# Substitutions in a nanobody against Sm protein B

The starting design is a 124-residue nanobody, modelled with its three CDR loops against helix, strand and loop residues of its target, Sm protein B. Every structure and binding effect described here is computed, and none has been measured.

Target sequence: MVLPLDVLDDNLESRMRLILKDGRRLRGEFIGYDQYMNVVLEDTEEETDESTRRLGTVVLRGNNVVSMVLDE

Starting nanobody: QVQLQESGGGLVQAGGSLRLSCAASGRTDSLLAMGWFRQAPGKEREFVAAVRWIGGRTYYADSVKGRFTISRDNAKNTVFLQMNSLKPEDTAVYYCAGSTGVYGLGEESLYDYWGKGTQVTVSS

Co-folded model of the target and the binder:
């Protein structure tokens, strides 16, 4: 059985895409997590249909995330 | 919340070995990493080694790589630091530290819990 934290740990240092509850789409390098599935991204970009906005290092509360897509 | 207790320190001749242990008790279900730091007299506390609780990946300071090994007990919230080929410059108080996240494990400010330390003295 694969637990959610196992999946996160296995994918540290990989690119991750996030869809947030407020509809924002983010992508960045996944560099950290905690037991509540809060995550830390580096080189993070916010994407809209028209543009990309650079955010740098972002700490995201797990409860604000709808989905996490782990890039390889 | 979480209490950390180091043991295994002592006096050893250069070239010798010691094994440190750190037992975690209390609300240990929140720990995701544990590590070791050390502080020599008159110096800043420095990172030695860490292990991620999930997946078990280990991290080492360059100064100890190849000589020290961090490990954990699968059945307990205990980590060990096996120190081989000890040198006088390894003399320090060694501190166990615990983190509730996996981020920046070489940075002492990101560890939430600390033990009281155990003295390691390496004689020449």
């Amino acid at each position: 059985m694969v637990l959610p934290l196992d999946v996160l740990d296995d994918n540290l240092e990989s690119r991750m895409r996030l869809i947030l509850k407020d509809g924002r789409r983010l992508r960045g390098e996944f560099i950290g997590y905690d037991q509540y599935m809060n995550v830390v991204l580096e080189d993070t970009e916010e994407e809209t249909d028209e543009s990309t906005r650079r955010l740098g290092t972002v700490v995201l509360r797990g409860n604000n995330v709808v989905s996490m897509v782990l890039d390889e | 919340q979480v209490q950390l207790q180091e043991s295994g320190g002592g006096l050893v001749q250069a070239g010798g070995s010691l094994r440190l242990s750190c037992a975690a008790s209390g609300r240990t279900d929140s720990l995701l990493a544990m590590g070791w730091f050390r502080q020599a007299p008159g110096k800043e506390r420095e990172f030695v080694a860490a292990v991620r609780w999930i997946g078990g990946r280990t991290y080492y300071a360059d100064s100890v790589k190849g000589r020290f090994t961090i490990s954990r007990d699968n059945a307990k919230n205990t980590v060990f630091l096996q120190m081989n080929s000890l040198k006088p410059e390894d003399t320090a108080v060694y501190y166990c530290a615990g983190s509730t996240g996996v981020y920046g494990l070489g940075e002492e400010s990101l560890y939430d819990y600390w033990g009281k330390g155990t003295q390691v003295t390496v004689s020449s």

Numbering runs sequentially along each chain, without an antibody scheme. In CDR1, L32 rests against target Y33, D34 and Q35. In CDR2, R52 forms a salt bridge with target D9 and touches L12, while I54 lies on the helical L5, D6 and D9. In CDR3, V102 contacts target Y33 and shares a backbone-to-backbone hydrogen bond with it, and Y103 covers the strand residues I31 and V40.

Each trial makes one nanobody substitution in the baseline, the best design so far.

## Trial 1: Y103->L

Can leucine stand in for this CDR3 tyrosine?

Prediction: The effect is negative. Tyrosine lies against target I31 and V40, whereas the leucine variant cannot be placed with confidence. Hydrophobicity alone seems insufficient, and the broad ring may matter.

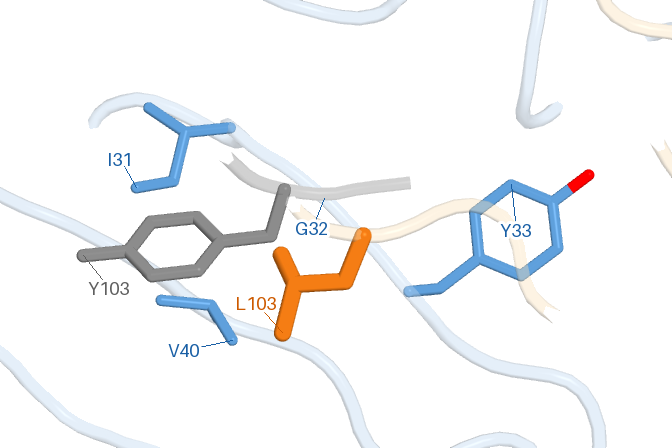
Y103->L near target I31, G32, Y33 and V40, with the old side chain gray, the new one orange and target residues blue. The close-ups each come from a single predicted structure, whose polar contacts are dashed; the discussion ignores those that don't recur across predictions.

## Trial 2: G104->K

What does lysine do at the next CDR3 position?

Prediction: It has a positive effect and joins the baseline. Glycine makes no consistent target contact, but lysine reaches the strand residue E42 and forms a salt bridge, a plausible source of the gain.

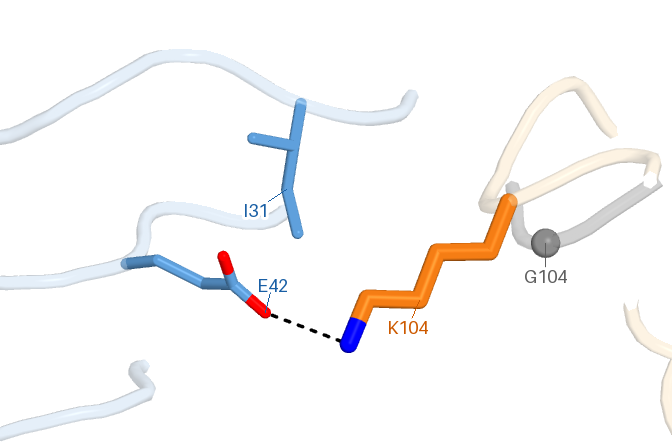
G104->K with target I31 and E42.

## Trial 3: Y103->A

What if the CDR3 tyrosine shrinks to alanine?

Prediction: The effect is strongly negative. In this baseline the ring spans target I31, G32 and V40. With alanine, no reliable binding pose emerges, probably because a methyl group leaves that nonpolar patch uncovered.

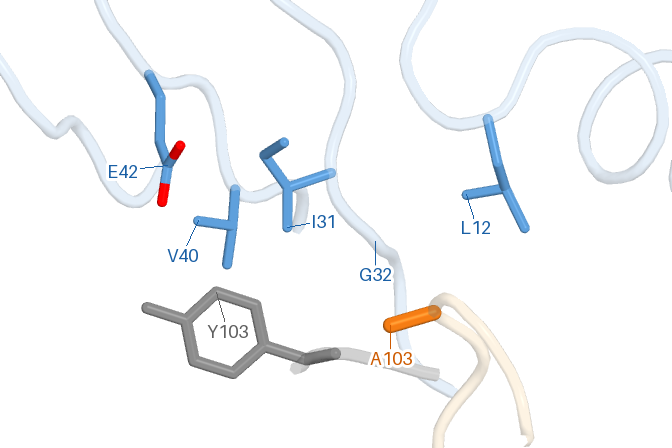
Y103->A with target L12, I31, G32, V40 and E42.

## Trial 4: G55->S

How does serine compare with glycine in CDR2?

Prediction: The effect is positive, and S55 is carried forward alongside K104. Glycine only grazes target D9, while serine hydrogen-bonds to it. A short hydroxyl side chain appears well matched to this acidic helix residue.

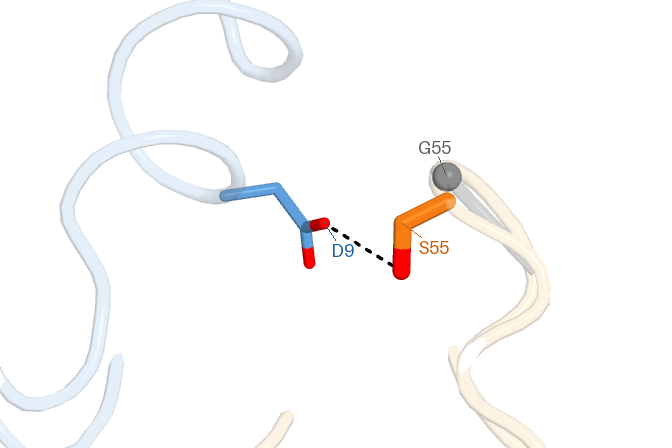
G55->S with target D9.

## Trial 5: V102->M

Can methionine replace this CDR3 valine?

Prediction: A large negative effect follows. Valine sits against target Y33 with their backbones hydrogen-bonded, while the methionine variant's placement is uncertain. A longer, more flexible side chain may disturb that close pairing.

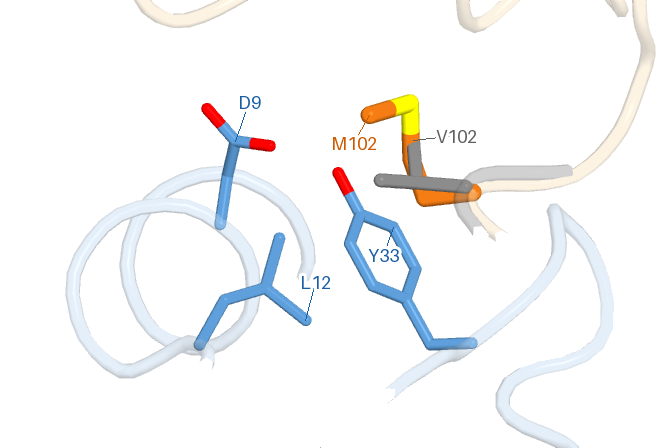
V102->M with target D9, L12 and Y33.

## Trial 6: Y59->F

What happens when this CDR2 tyrosine loses its hydroxyl?

Prediction: The effect is negative. Tyrosine brushes target E13, and phenylalanine keeps no regular contact. The hydroxyl may suit that acidic neighbour, but so faint a contact hardly explains the result.

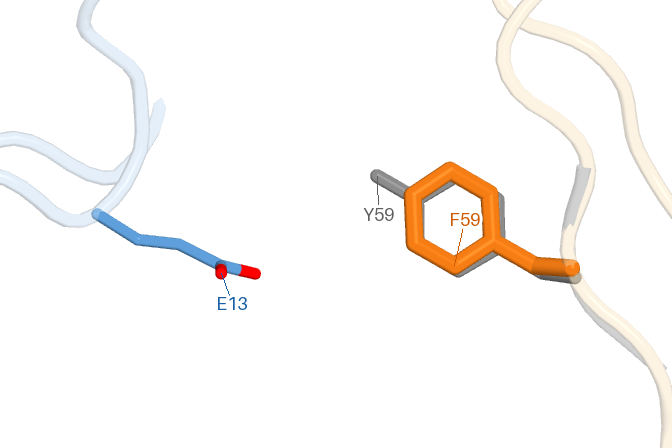
Y59->F with target E13.

## Trial 7: Y103->D

How does aspartate fare in place of the CDR3 tyrosine?

Prediction: Its effect is strongly negative. The ring's contacts with target I31, G32 and V40 give way to an unresolved pose. A short, charged group is presumably a poor partner for this nonpolar surface, particularly with acidic E42 nearby.

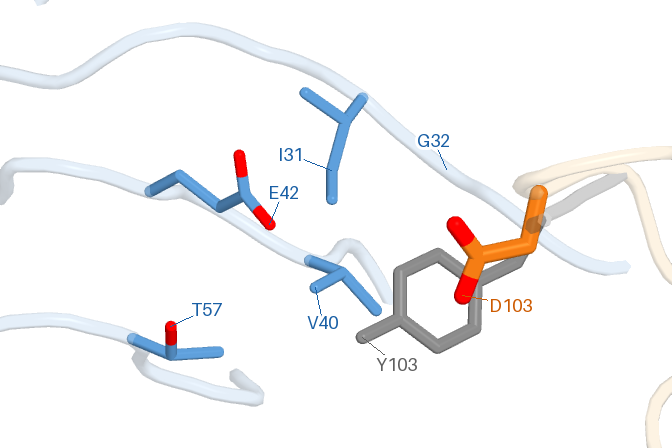
Y103->D with target I31, G32, V40, E42 and T57.

## Trial 8: T100->K

What does a positive charge do earlier in CDR3?

Prediction: The effect is about neutral, so T100 stays. Both threonine and lysine merely skim target D34 and Q35. Despite the nearby acid, no salt bridge appears.

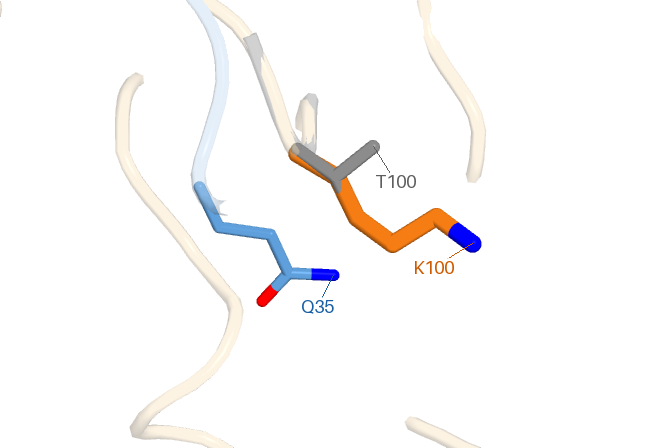
T100->K with target Q35.

## Trial 9: S55->R

How does arginine compare with the CDR2 serine?

Prediction: Here the effect is negative. Arginine lies along target D6, D9 and D10 and forms a salt bridge with D10, but serine's hydrogen bond to D9 is gone. The short bond may be worth more than contacts that require immobilizing a long side chain.

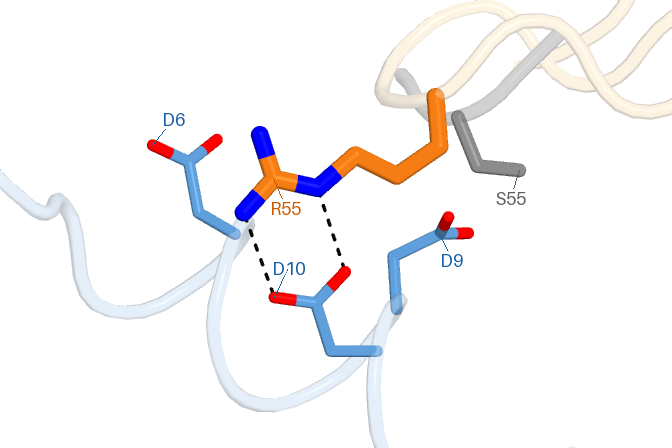
S55->R with target D6, D9 and D10.

## Trial 10: G101->W

What if this CDR3 glycine becomes tryptophan?

Prediction: The effect is positive, and W101 enters the baseline with S55 and K104. Glycine hardly reaches target Y33 and D34, whereas tryptophan spreads across G32, Y33, D34, N38, V39 and V40. Nanobody V102 also gains contact with target L12. The large ring likely buries strand surface that glycine leaves open.

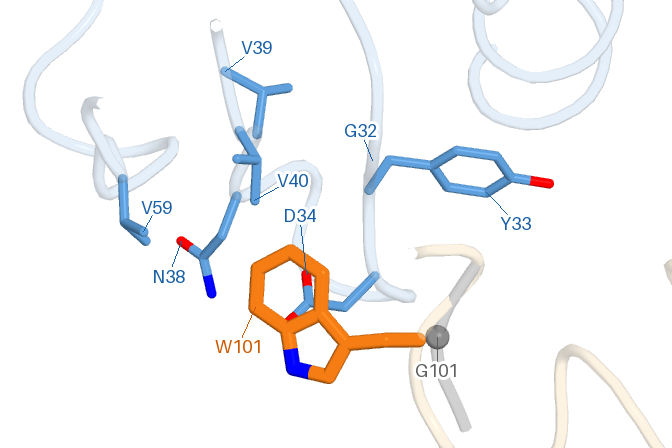
G101->W with target G32, Y33, D34, N38, V39, V40 and V59.

## Trial 11: I54->L

Does the branching of this CDR2 side chain matter?

Prediction: The effect is essentially neutral, and I54 is kept. Isoleucine now touches target L5, D6, D9 and Y33, while leucine retains only L5 and D9. Covering those two helix residues with a similar hydrophobic group may be enough.

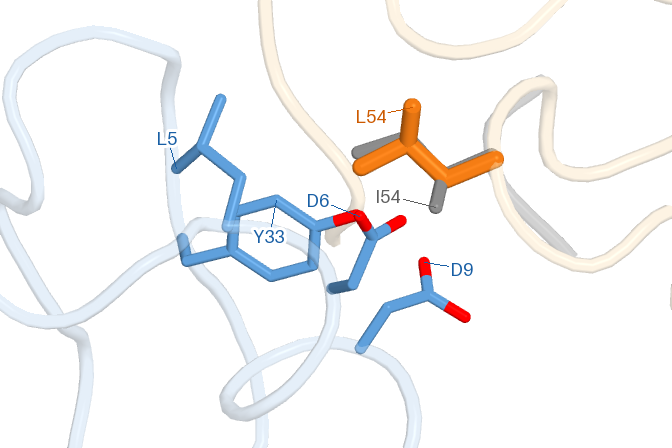
I54->L with target L5, D6, D9 and Y33.

## Trial 12: Y103->T

Can threonine take the CDR3 tyrosine's place?

Prediction: The effect comes out negative. Threonine trades the ring's coverage of target I31, G32 and V40 for a hydrogen bond to the I31 backbone. The salt bridge from nanobody K104 to target E42, absent from the current baseline, also returns. These polar contacts apparently cannot make up for the ring.

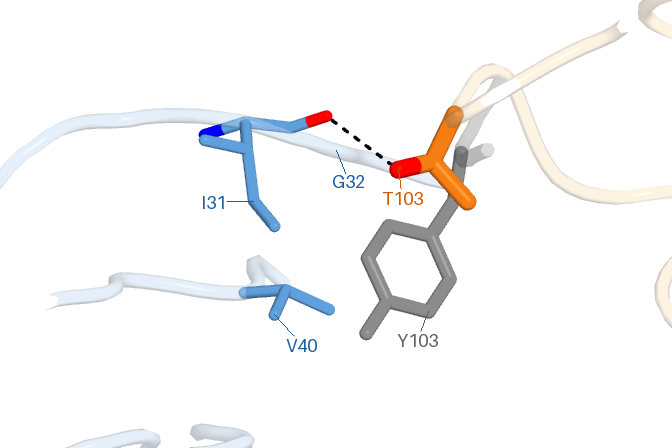
Y103->T with target I31, G32 and V40.

## Trial 13: W53->L

What follows from exchanging the CDR2 tryptophan for leucine?

Prediction: The effect is roughly neutral, leaving W53 in place. Neither residue engages the target consistently, which probably explains why size matters little here.

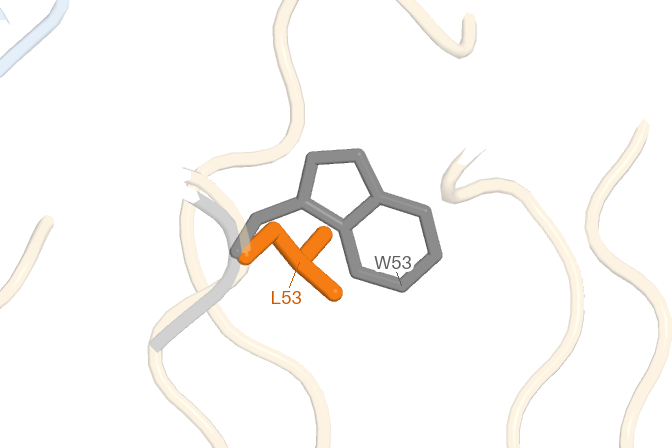
W53->L, with no target residue near enough to draw.

## Trial 14: W101->N

How does asparagine fare at position 101 in CDR3?

Prediction: Relative to tryptophan, its effect is negative. It touches only target D34, giving up G32, Y33, N38, V39 and V40. As with glycine, a small residue seems unable to cover this stretch of the strands.

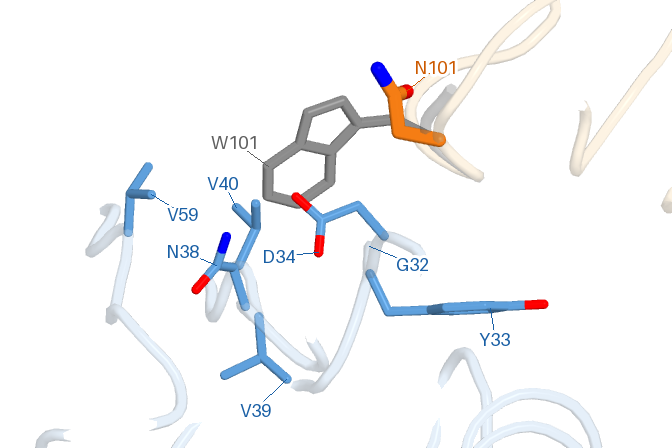
W101->N with target G32, Y33, D34, N38, V39, V40 and V59.

## Trial 15: R52->M

Can uncharged methionine replace this CDR2 arginine?

Prediction: This substitution has a negative effect. Methionine still touches target L12, but it loses arginine's salt bridge with D9 and its hydrogen bond to the D9 backbone. Nanobody V102 also loses contact with target L12. Arginine's charged tip therefore appears to supply something a nonpolar chain cannot.

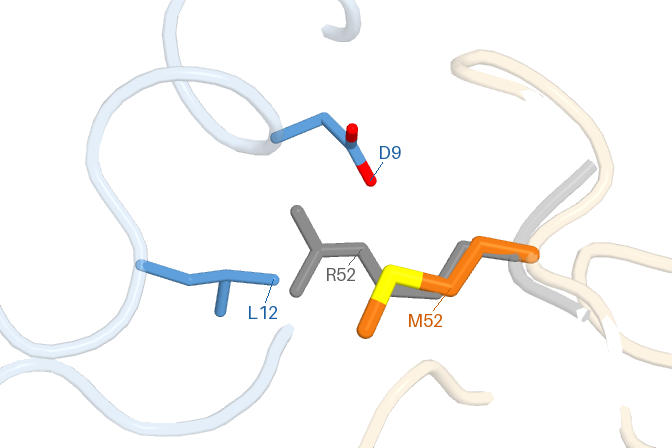
R52->M with target D9 and L12.

## Trial 16: S55->P

What does proline do in place of the CDR2 serine?

Prediction: The effect is negative by a wide margin. The hydrogen bond to target D9 disappears, and proline makes no lasting contact. Nanobody I54 also loses target D9, and V102 loses target L12. Proline has no hydrogen-bond donor and restricts the backbone, so it may reshape the loop and shift the binder.

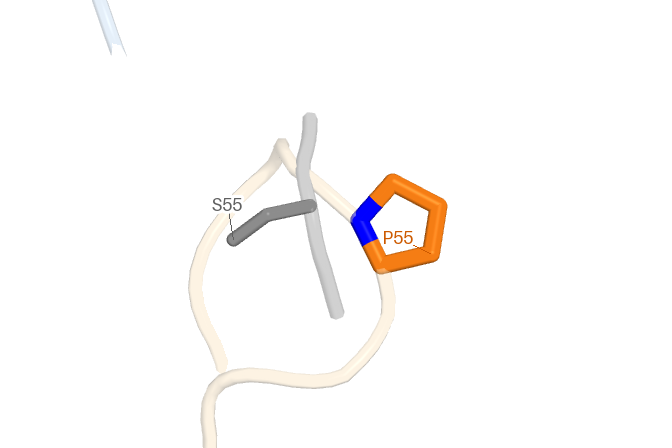
S55->P, with the old binder laid onto the new pose and no target residue near enough to draw.

## The design with G55->S, G101->W and G104->K

The best design overall is the baseline from trial 10. Its predicted binding is far better than that of the starting design, and its interface is modelled with moderate confidence.

Final nanobody: QVQLQESGGGLVQAGGSLRLSCAASGRTDSLLAMGWFRQAPGKEREFVAAVRWISGRTYYADSVKGRFTISRDNAKNTVFLQMNSLKPEDTAVYYCAGSTWVYKLGEESLYDYWGKGTQVTVSS

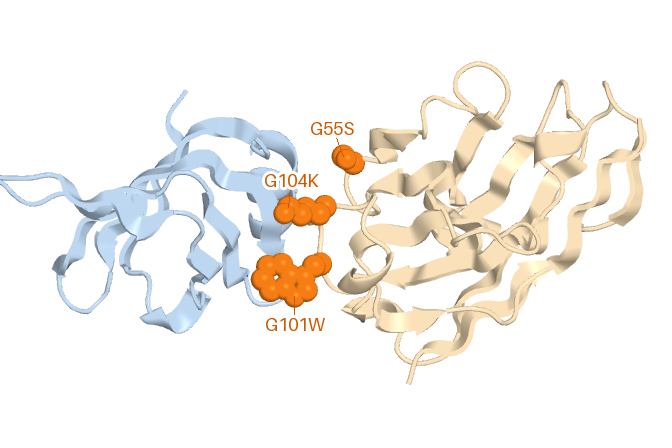
The whole final complex, with the target pale blue, the binder pale orange and side chains that differ from the start as orange spheres.

## What does this target want from a binder?

On the target's strands, the predictions favor two large aromatic side chains with a compact one between them. Nanobody W101 covers target G32 to D34 and N38 to V40, Y103 covers I31, G32 and V40, and V102 touches L12 and pairs with the Y33 backbone. Nanobody L32 also lies against target Y33 to Q35, though no trial varies it.

At the helix, the predictions favor R52 and a short hydrogen-bond donor, S55, directed at target D9, with isoleucine or leucine at nanobody position 54 against target L5. Tyrosine is preferred to phenylalanine at position 59. Lysine is preferred to glycine at 104, although its salt bridge with target E42 is absent from the final model.

The changes to avoid, according to these predictions, are smaller nonaromatic residues at nanobody positions 101 and 103, methionine at 52 or 102, and arginine or especially proline at 55. Although the site is acidic, added positive charge is expected to help only in particular positions.